Biochemist: The target is a PASTA domain-containing protein: MAKTHTAQISPARGPWVLYVVLLNAPGVPWPEYEFAPGETVPTLAERSRALNALGYVFTDGTEWRWNEVTVTPGDPTSAVRLFASIEVEEASG

The starting nanobody, numbered sequentially like the target, is: QLQLVESGGGLVQAGGSMRLSCAASRNFYIDGVGWHRQAPGKQRELVAKIVFTVSDAADSVKGRFTISRDNTKNTVYLQMNSLKVEDTAVYYCAAGYPPSTDDYWGQGTQVTVSS

Folding the sequences together gives this model.
Amino acid sequence: MAKTHTAQISPARGPWVLYVVLLNAPGVPWPEYEFAPGETVPTLAERSRALNALGYVFTDGTEWRWNEVTVTPGDPTSAVRLFASIEVEEASG
Amino acid sequence: QLQLVESGGGLVQAGGSMRLSCAASRNFYIDGVGWHRQAPGKQRELVAKIVFTVSDAADSVKGRFTISRDNTKNTVYLQMNSLKVEDTAVYYCAAGYPPSTDDYWGQGTQVTVSS
């Protein structure tokens, strides 16, 4: 059976970054891809190409799940940060 | 600028438990957060990290240490069980751009495990 991982995208410092979570290896850098700076969220095709460049593919039947968090808790006028996650598998031969 | 303050350290007997806290000056849920430690004469090492809802721990502490977060308090915790003398170190909370955890650092809290 193919082992599944979580991939995430986040704009924590400016450019969007896609990375693959590697459980049981916290001292090993997670594979990551930094998108070019831009005004918009990377497209599904851009995310797919980035993931493929890291050696992964989307798990069939899954979709990106978006989440938001406020920069200033409890402030309804606070800026919002977004991140998303999806299940992925190592690309197999 | 993000400020991190560790607390909860101190002296504990081998086999005991202790929980460390890392409080942030503002929301850092989107950041990667890690606990690092440095024993005398050794290099600082990552002990556990959490990015959003996923977490992992170093092999040397796996099964004994658990990292978690409480988003309502902007706080990340390190629960340490079955402590050993070799766990004695200064423990640092750090945060960074995912997947990194090393851009902003706290001052550290001493954990001393006695036999």

Structural biologist: All structures, and all verdicts on stronger, weaker or unchanged binding, are computed rather than measured.

Biochemist: The first step is F52Y in the binder's CDR2, where the phenylalanine rests against target S10 and F83. What happens?

Structural biologist: It scores level with the starting design, which remains the incumbent. Tyrosine keeps both contacts, so there seems to be room for its hydroxyl.

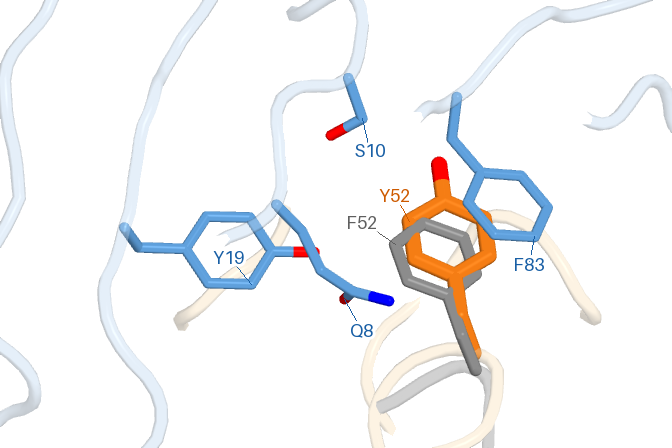
F52Y near target Q8, S10, Y19 and F83, with the old side chain gray, the new one orange and target residues blue. The close-ups each come from a single predicted structure, whose polar contacts are dashed; the text counts only contacts that most of the models share.

Biochemist: What about K49A+V51E? Both CDR2 residues lie against target W30, and V51 also meets target Y19.

Structural biologist: The pair is expected to reduce affinity, and no reliable pose emerges. Shortening the lysine and putting a charge against aromatic rings could each be costly.

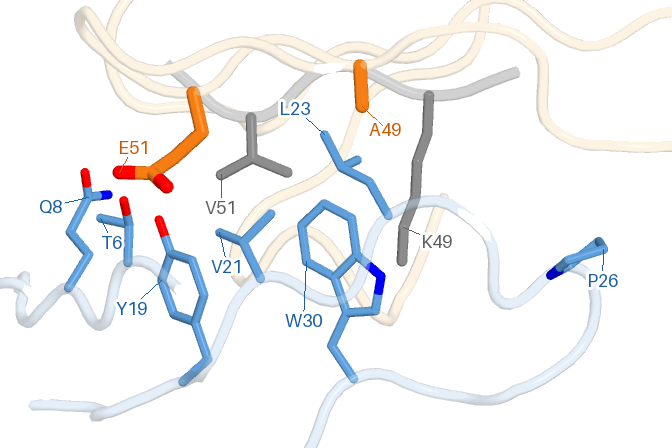
K49A+V51E with target Y19, V21, L23 and W30.

Biochemist: In CDR3, P98 sits against target Y19. How does P98Y fare?

Structural biologist: It scores below the incumbent. The binder's placement is uncertain, but tyrosine may be too bulky for that spot.

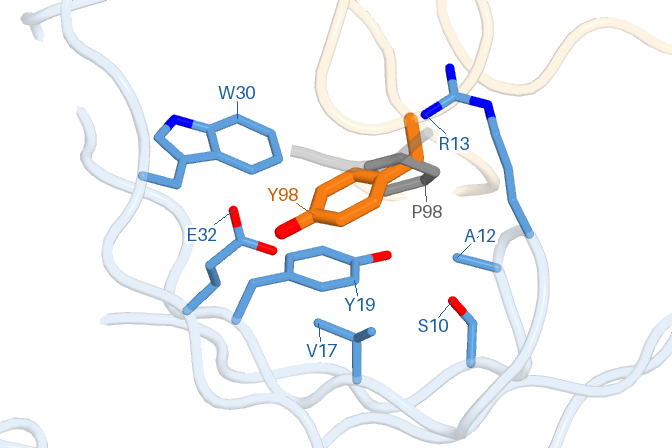
P98Y with target V17, Y19 and W30.

Biochemist: And N27R+P99G? N27 in CDR1 touches target V71, while P99 in CDR3 touches target Y19, W30 and E32.

Structural biologist: Predicted affinity falls, with no dependable structure to inspect. Glycine could sacrifice the proline's packing and rigidity, though the arginine may share the blame.

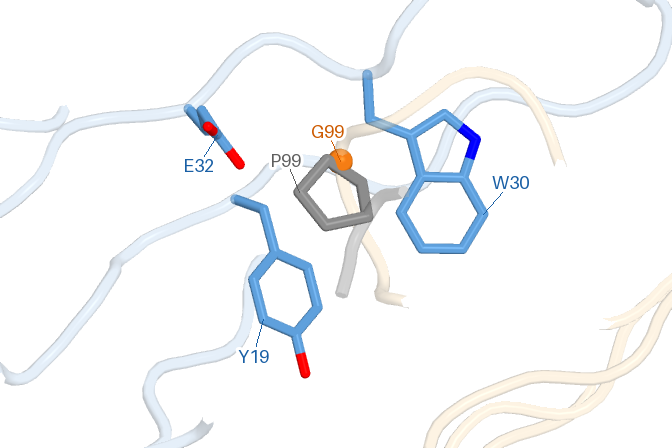
P99G with target Y19, W30 and E32.

Biochemist: Y97H+P99R changes that proline along with CDR3's Y97, which lies on target A12 and R13. What follows?

Structural biologist: This scores below the incumbent, and its contacts are unclear. Arginine may fit the proline's niche poorly, but its effect cannot be separated from the histidine's.

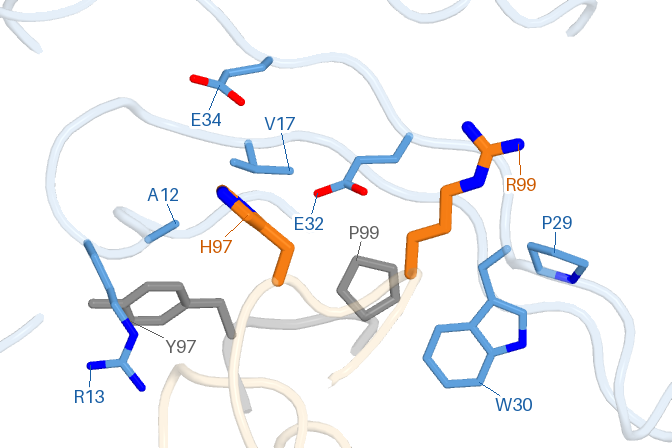
Y97H+P99R with target A12, R13, W30 and E32.

Biochemist: S55 in CDR2 only grazes target L23. Does S55T matter?

Structural biologist: Expected affinity is essentially unchanged, so the incumbent stays. Threonine also just brushes L23, probably leaving its extra methyl little to do.

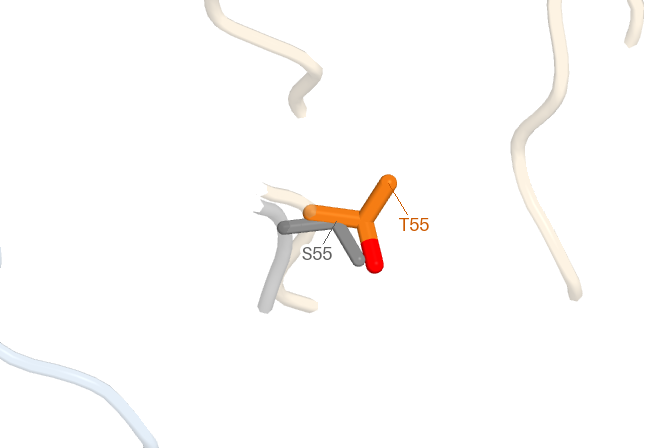
S55T, with no target residue close enough to draw.

Biochemist: Next is F52W+D56S+Y104W. Binder F52 meets target S10 and F83, D56 touches target L23 and hydrogen-bonds to the N24 backbone, and Y104 skims target R13.

Structural biologist: Together they are expected to reduce affinity. Without a trustworthy pose, an oversized ring at 52 and a lost hydrogen bond at 56 are only possibilities.

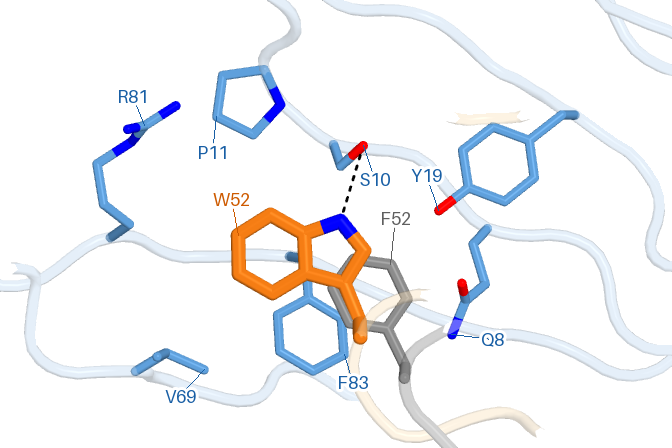
F52W with target S10, R81 and F83.

Biochemist: What does V51K do alone, where the valine sits against target Y19 and W30?

Structural biologist: It scores below the incumbent and cannot be placed reliably. Both charges have now appeared here in poorer variants, suggesting that this aromatic patch prefers a nonpolar partner.

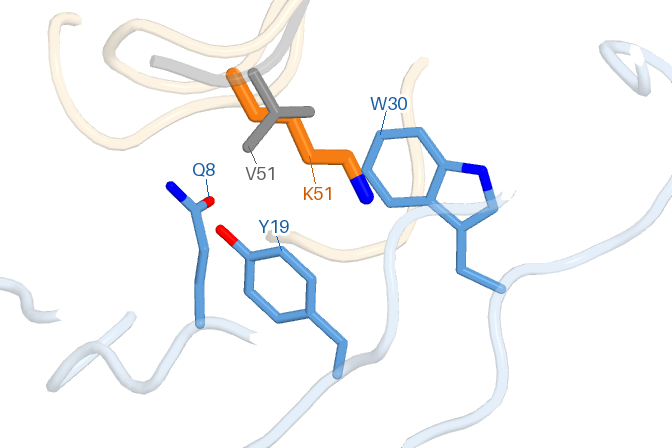
V51K with target Q8, Y19 and W30.

Biochemist: Consider F52Y+Y97W+P98L. On the target, these positions touch S10 and F83, A12 and R13, and Y19, respectively.

Structural biologist: It roughly ties with the incumbent and is not kept. Y52 adds target R81, W97 keeps only R13, and L98 retains Y19. The pose shifts: binder N27 leaves target V71 to hydrogen-bond with the P73 backbone, binder Y29 gains packing and a backbone hydrogen bond with V71, and binder I30 loses R81. Gains and losses may cancel.

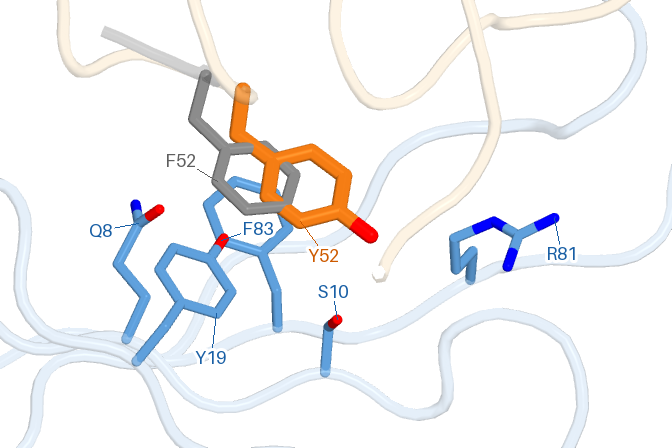
F52Y with target S10, R81 and F83.

Biochemist: How about Y29D+V51L+D103E? Binder Y29 leans on target V69, V51 on target Y19 and W30, and D103 forms a salt bridge with target R13.

Structural biologist: Reduced affinity is expected, and the geometry is unresolved. Aspartate would be a poor partner for nonpolar V69, while the longer side chains at 51 and 103 might also fit badly.

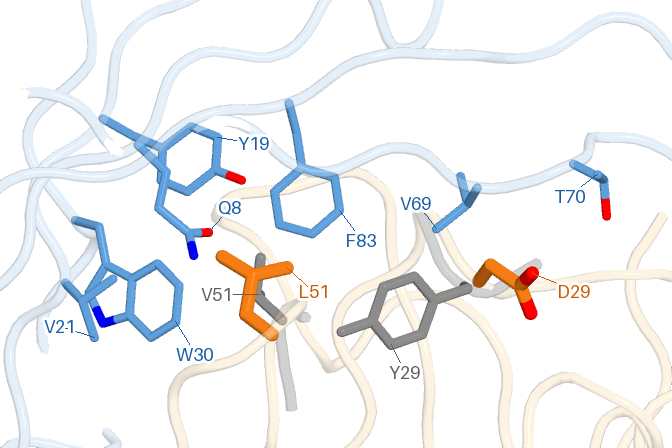
Y29D+V51L with target Y19, W30 and V69.

Biochemist: Y97D replaces the ring lying on target A12 and R13 with an acid. What is the verdict?

Structural biologist: It scores about the same, leaving the incumbent in place. D97 and binder D31 both form salt bridges with R13, but binder R26 brings a positive charge near it. That repulsion and the lost packing may offset the bridges.

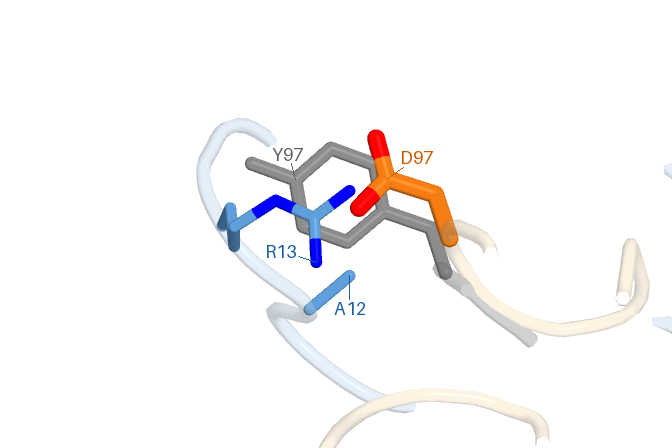
Y97D with target A12 and R13.

Biochemist: And I30Q, in CDR1, where the isoleucine rests against target R81?

Structural biologist: That scores below the incumbent, with no clear binding arrangement. A nonpolar side chain here may support either the interface or the loop's own shape.

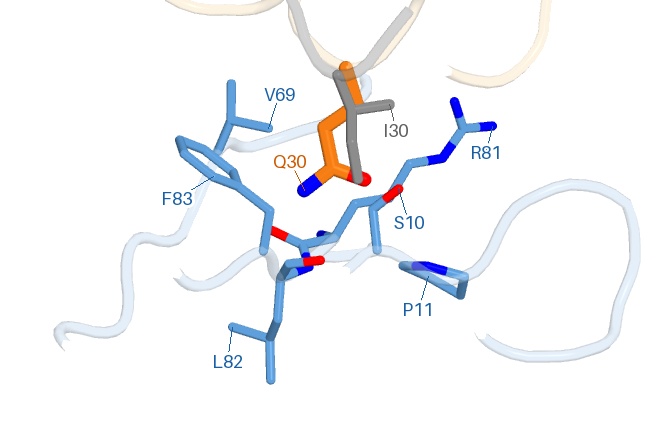
I30Q with target V69, R81 and F83.

Biochemist: Then comes D31P+F52Y+Y97E. D31 in CDR1 has no consistent target contact, F52 meets target S10 and F83, and Y97 meets target A12 and R13.

Structural biologist: This scores far above the incumbent and replaces it. Y52 keeps its partners and adds packing and a hydrogen bond with target R81. E97 forms a salt bridge with that arginine, and P31 grazes it. As in the F52Y+Y97W+P98L step, binder N27 and Y29 hydrogen-bond to the target backbone at P73 and V71, Y29 takes over the V71 packing, and I30 leaves R81.

Those CDR1 contacts brought no net gain before, nor did F52Y alone, so the polar bonds converging on R81 are a plausible explanation. Proline may also stiffen CDR1, but no single change can take the credit.

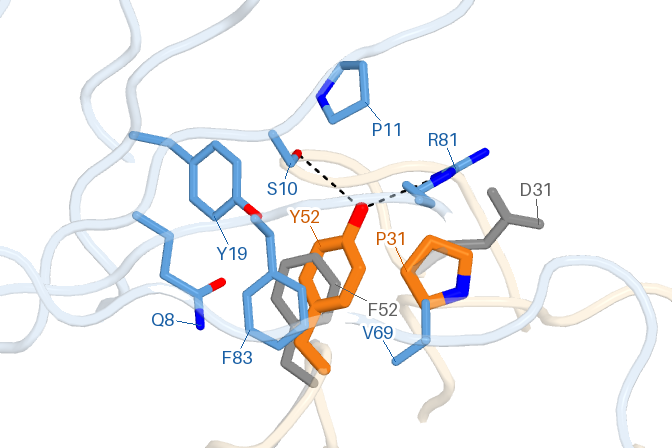
D31P+F52Y with target S10, R81 and F83.

Biochemist: On this new incumbent, what does Y29F+A57Y do? Y29 lies along target V69, V71 and P73, with a backbone hydrogen bond to V71, and CDR2's A57 skims target N24.

Structural biologist: Predicted affinity holds steady, and neither change is retained. F29 keeps V69, V71 and the backbone bond but loses P73, while Y57 just brushes target P26. Binder T53 and V54 lose packing against target F83 and T6, respectively. The hydroxyl at 29 appears dispensable.

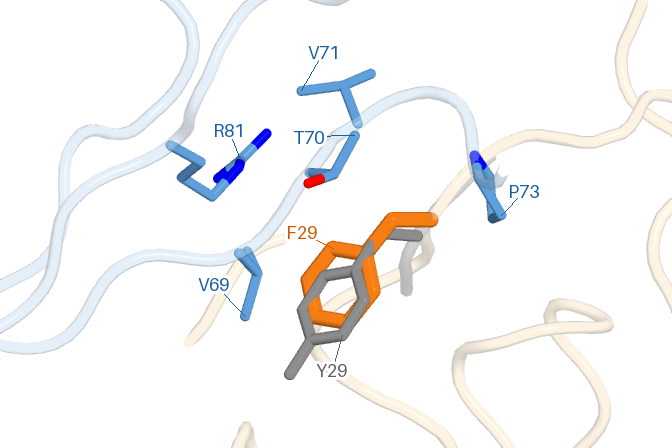
Y29F with target V69, V71 and P73.

Biochemist: What of F28K+S55T? F28 in CDR1 lightly touches target V71 and P73, as S55 does target L23.

Structural biologist: The pair is expected to enhance affinity, and both changes carry forward. The new residues make the same glancing contacts, and binder T53 and V54 again lose target F83 and T6, so the contacts do not explain the gain. S55T was neutral alone, which hints at the lysine, although that was in a different background.

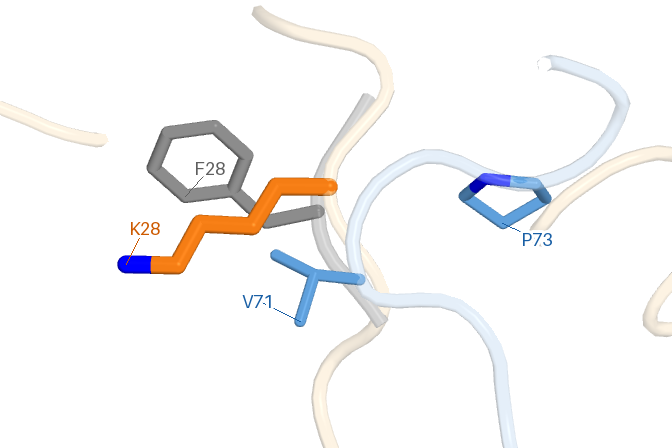
F28K with target V71 and P73.

Biochemist: Now Y29G+A58E. Y29 covers target V69, V71 and P73 and bonds to the V71 backbone, while CDR2's A58 hardly reaches target P26.

Structural biologist: It scores far below the incumbent. G29 keeps the backbone bond but loses all that packing, E58 still hardly reaches P26, and binder N27 gains contact with target T72. Losing the ring and loosening the loop is the likeliest cause, although the glutamate could contribute.

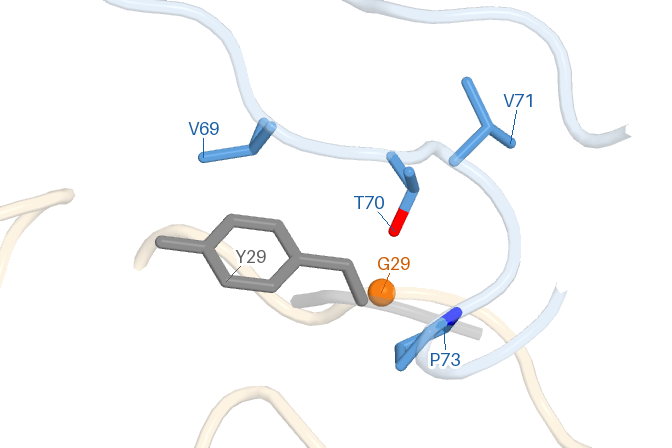
Y29G with target V69, V71 and P73.

Biochemist: V54 in CDR2 sits against target V21. How does V54I compare?

Structural biologist: It scores above the incumbent and takes its place. I54 keeps V21 and also reaches target Q8, so the extra carbon probably fills spare space. Elsewhere, binder P99 gains packing with target W30, while E97 loses packing with target R13.

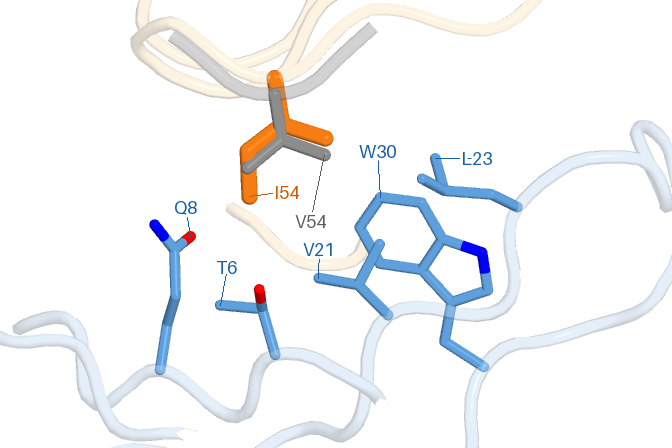
V54I with target Q8, V21 and W30.

Biochemist: Which design is best overall?

Structural biologist: The one carrying F28K+D31P+F52Y+V54I+S55T+Y97E, which scores far above the start and has a confidently predicted interface: QLQLVESGGGLVQAGGSMRLSCAASRNKYIPGVGWHRQAPGKQRELVAKIVYTITDAADSVKGRFTISRDNTKNTVYLQMNSLKVEDTAVYYCAAGEPPSTDDYWGQGTQVTVSS

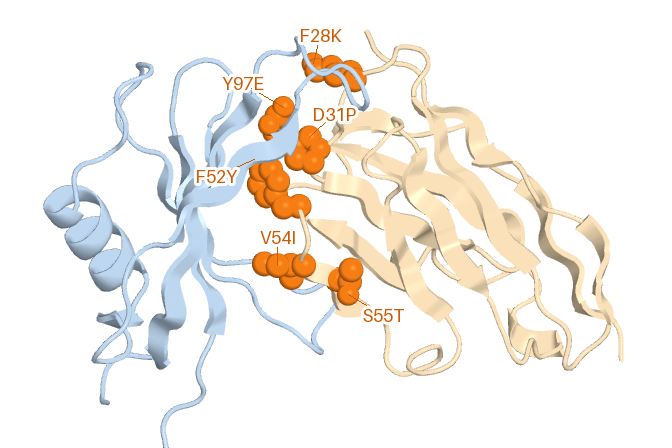
The final complex, with the target pale blue, the binder pale orange and side chains that differ from the start as orange spheres.

Biochemist: So what does this target want from a binder?

Structural biologist: The predictions favor nonpolar cover for the target's Y19, V21 and W30, supplied by binder V51, I54, P98 and P99, with K49 also lying against W30. They favor an aromatic ring at binder position 29, over target V69 and V71, alongside hydrogen bonds to the backbone of V71 and P73. Around target R81, they favor a hydrogen-bonding tyrosine at 52, which also covers S10 and F83, combined with glutamate at 97 and proline at 31. The best model also holds the target's L23 to P26 loop through binder L46, D56 and K62, though their individual importance is untested.

The predictions argue against charge at binder position 51, glutamine at 30 and tyrosine at 98. Less certainly, since those changes came in combinations, they discourage removing the ring at 29 or replacing the proline at 99.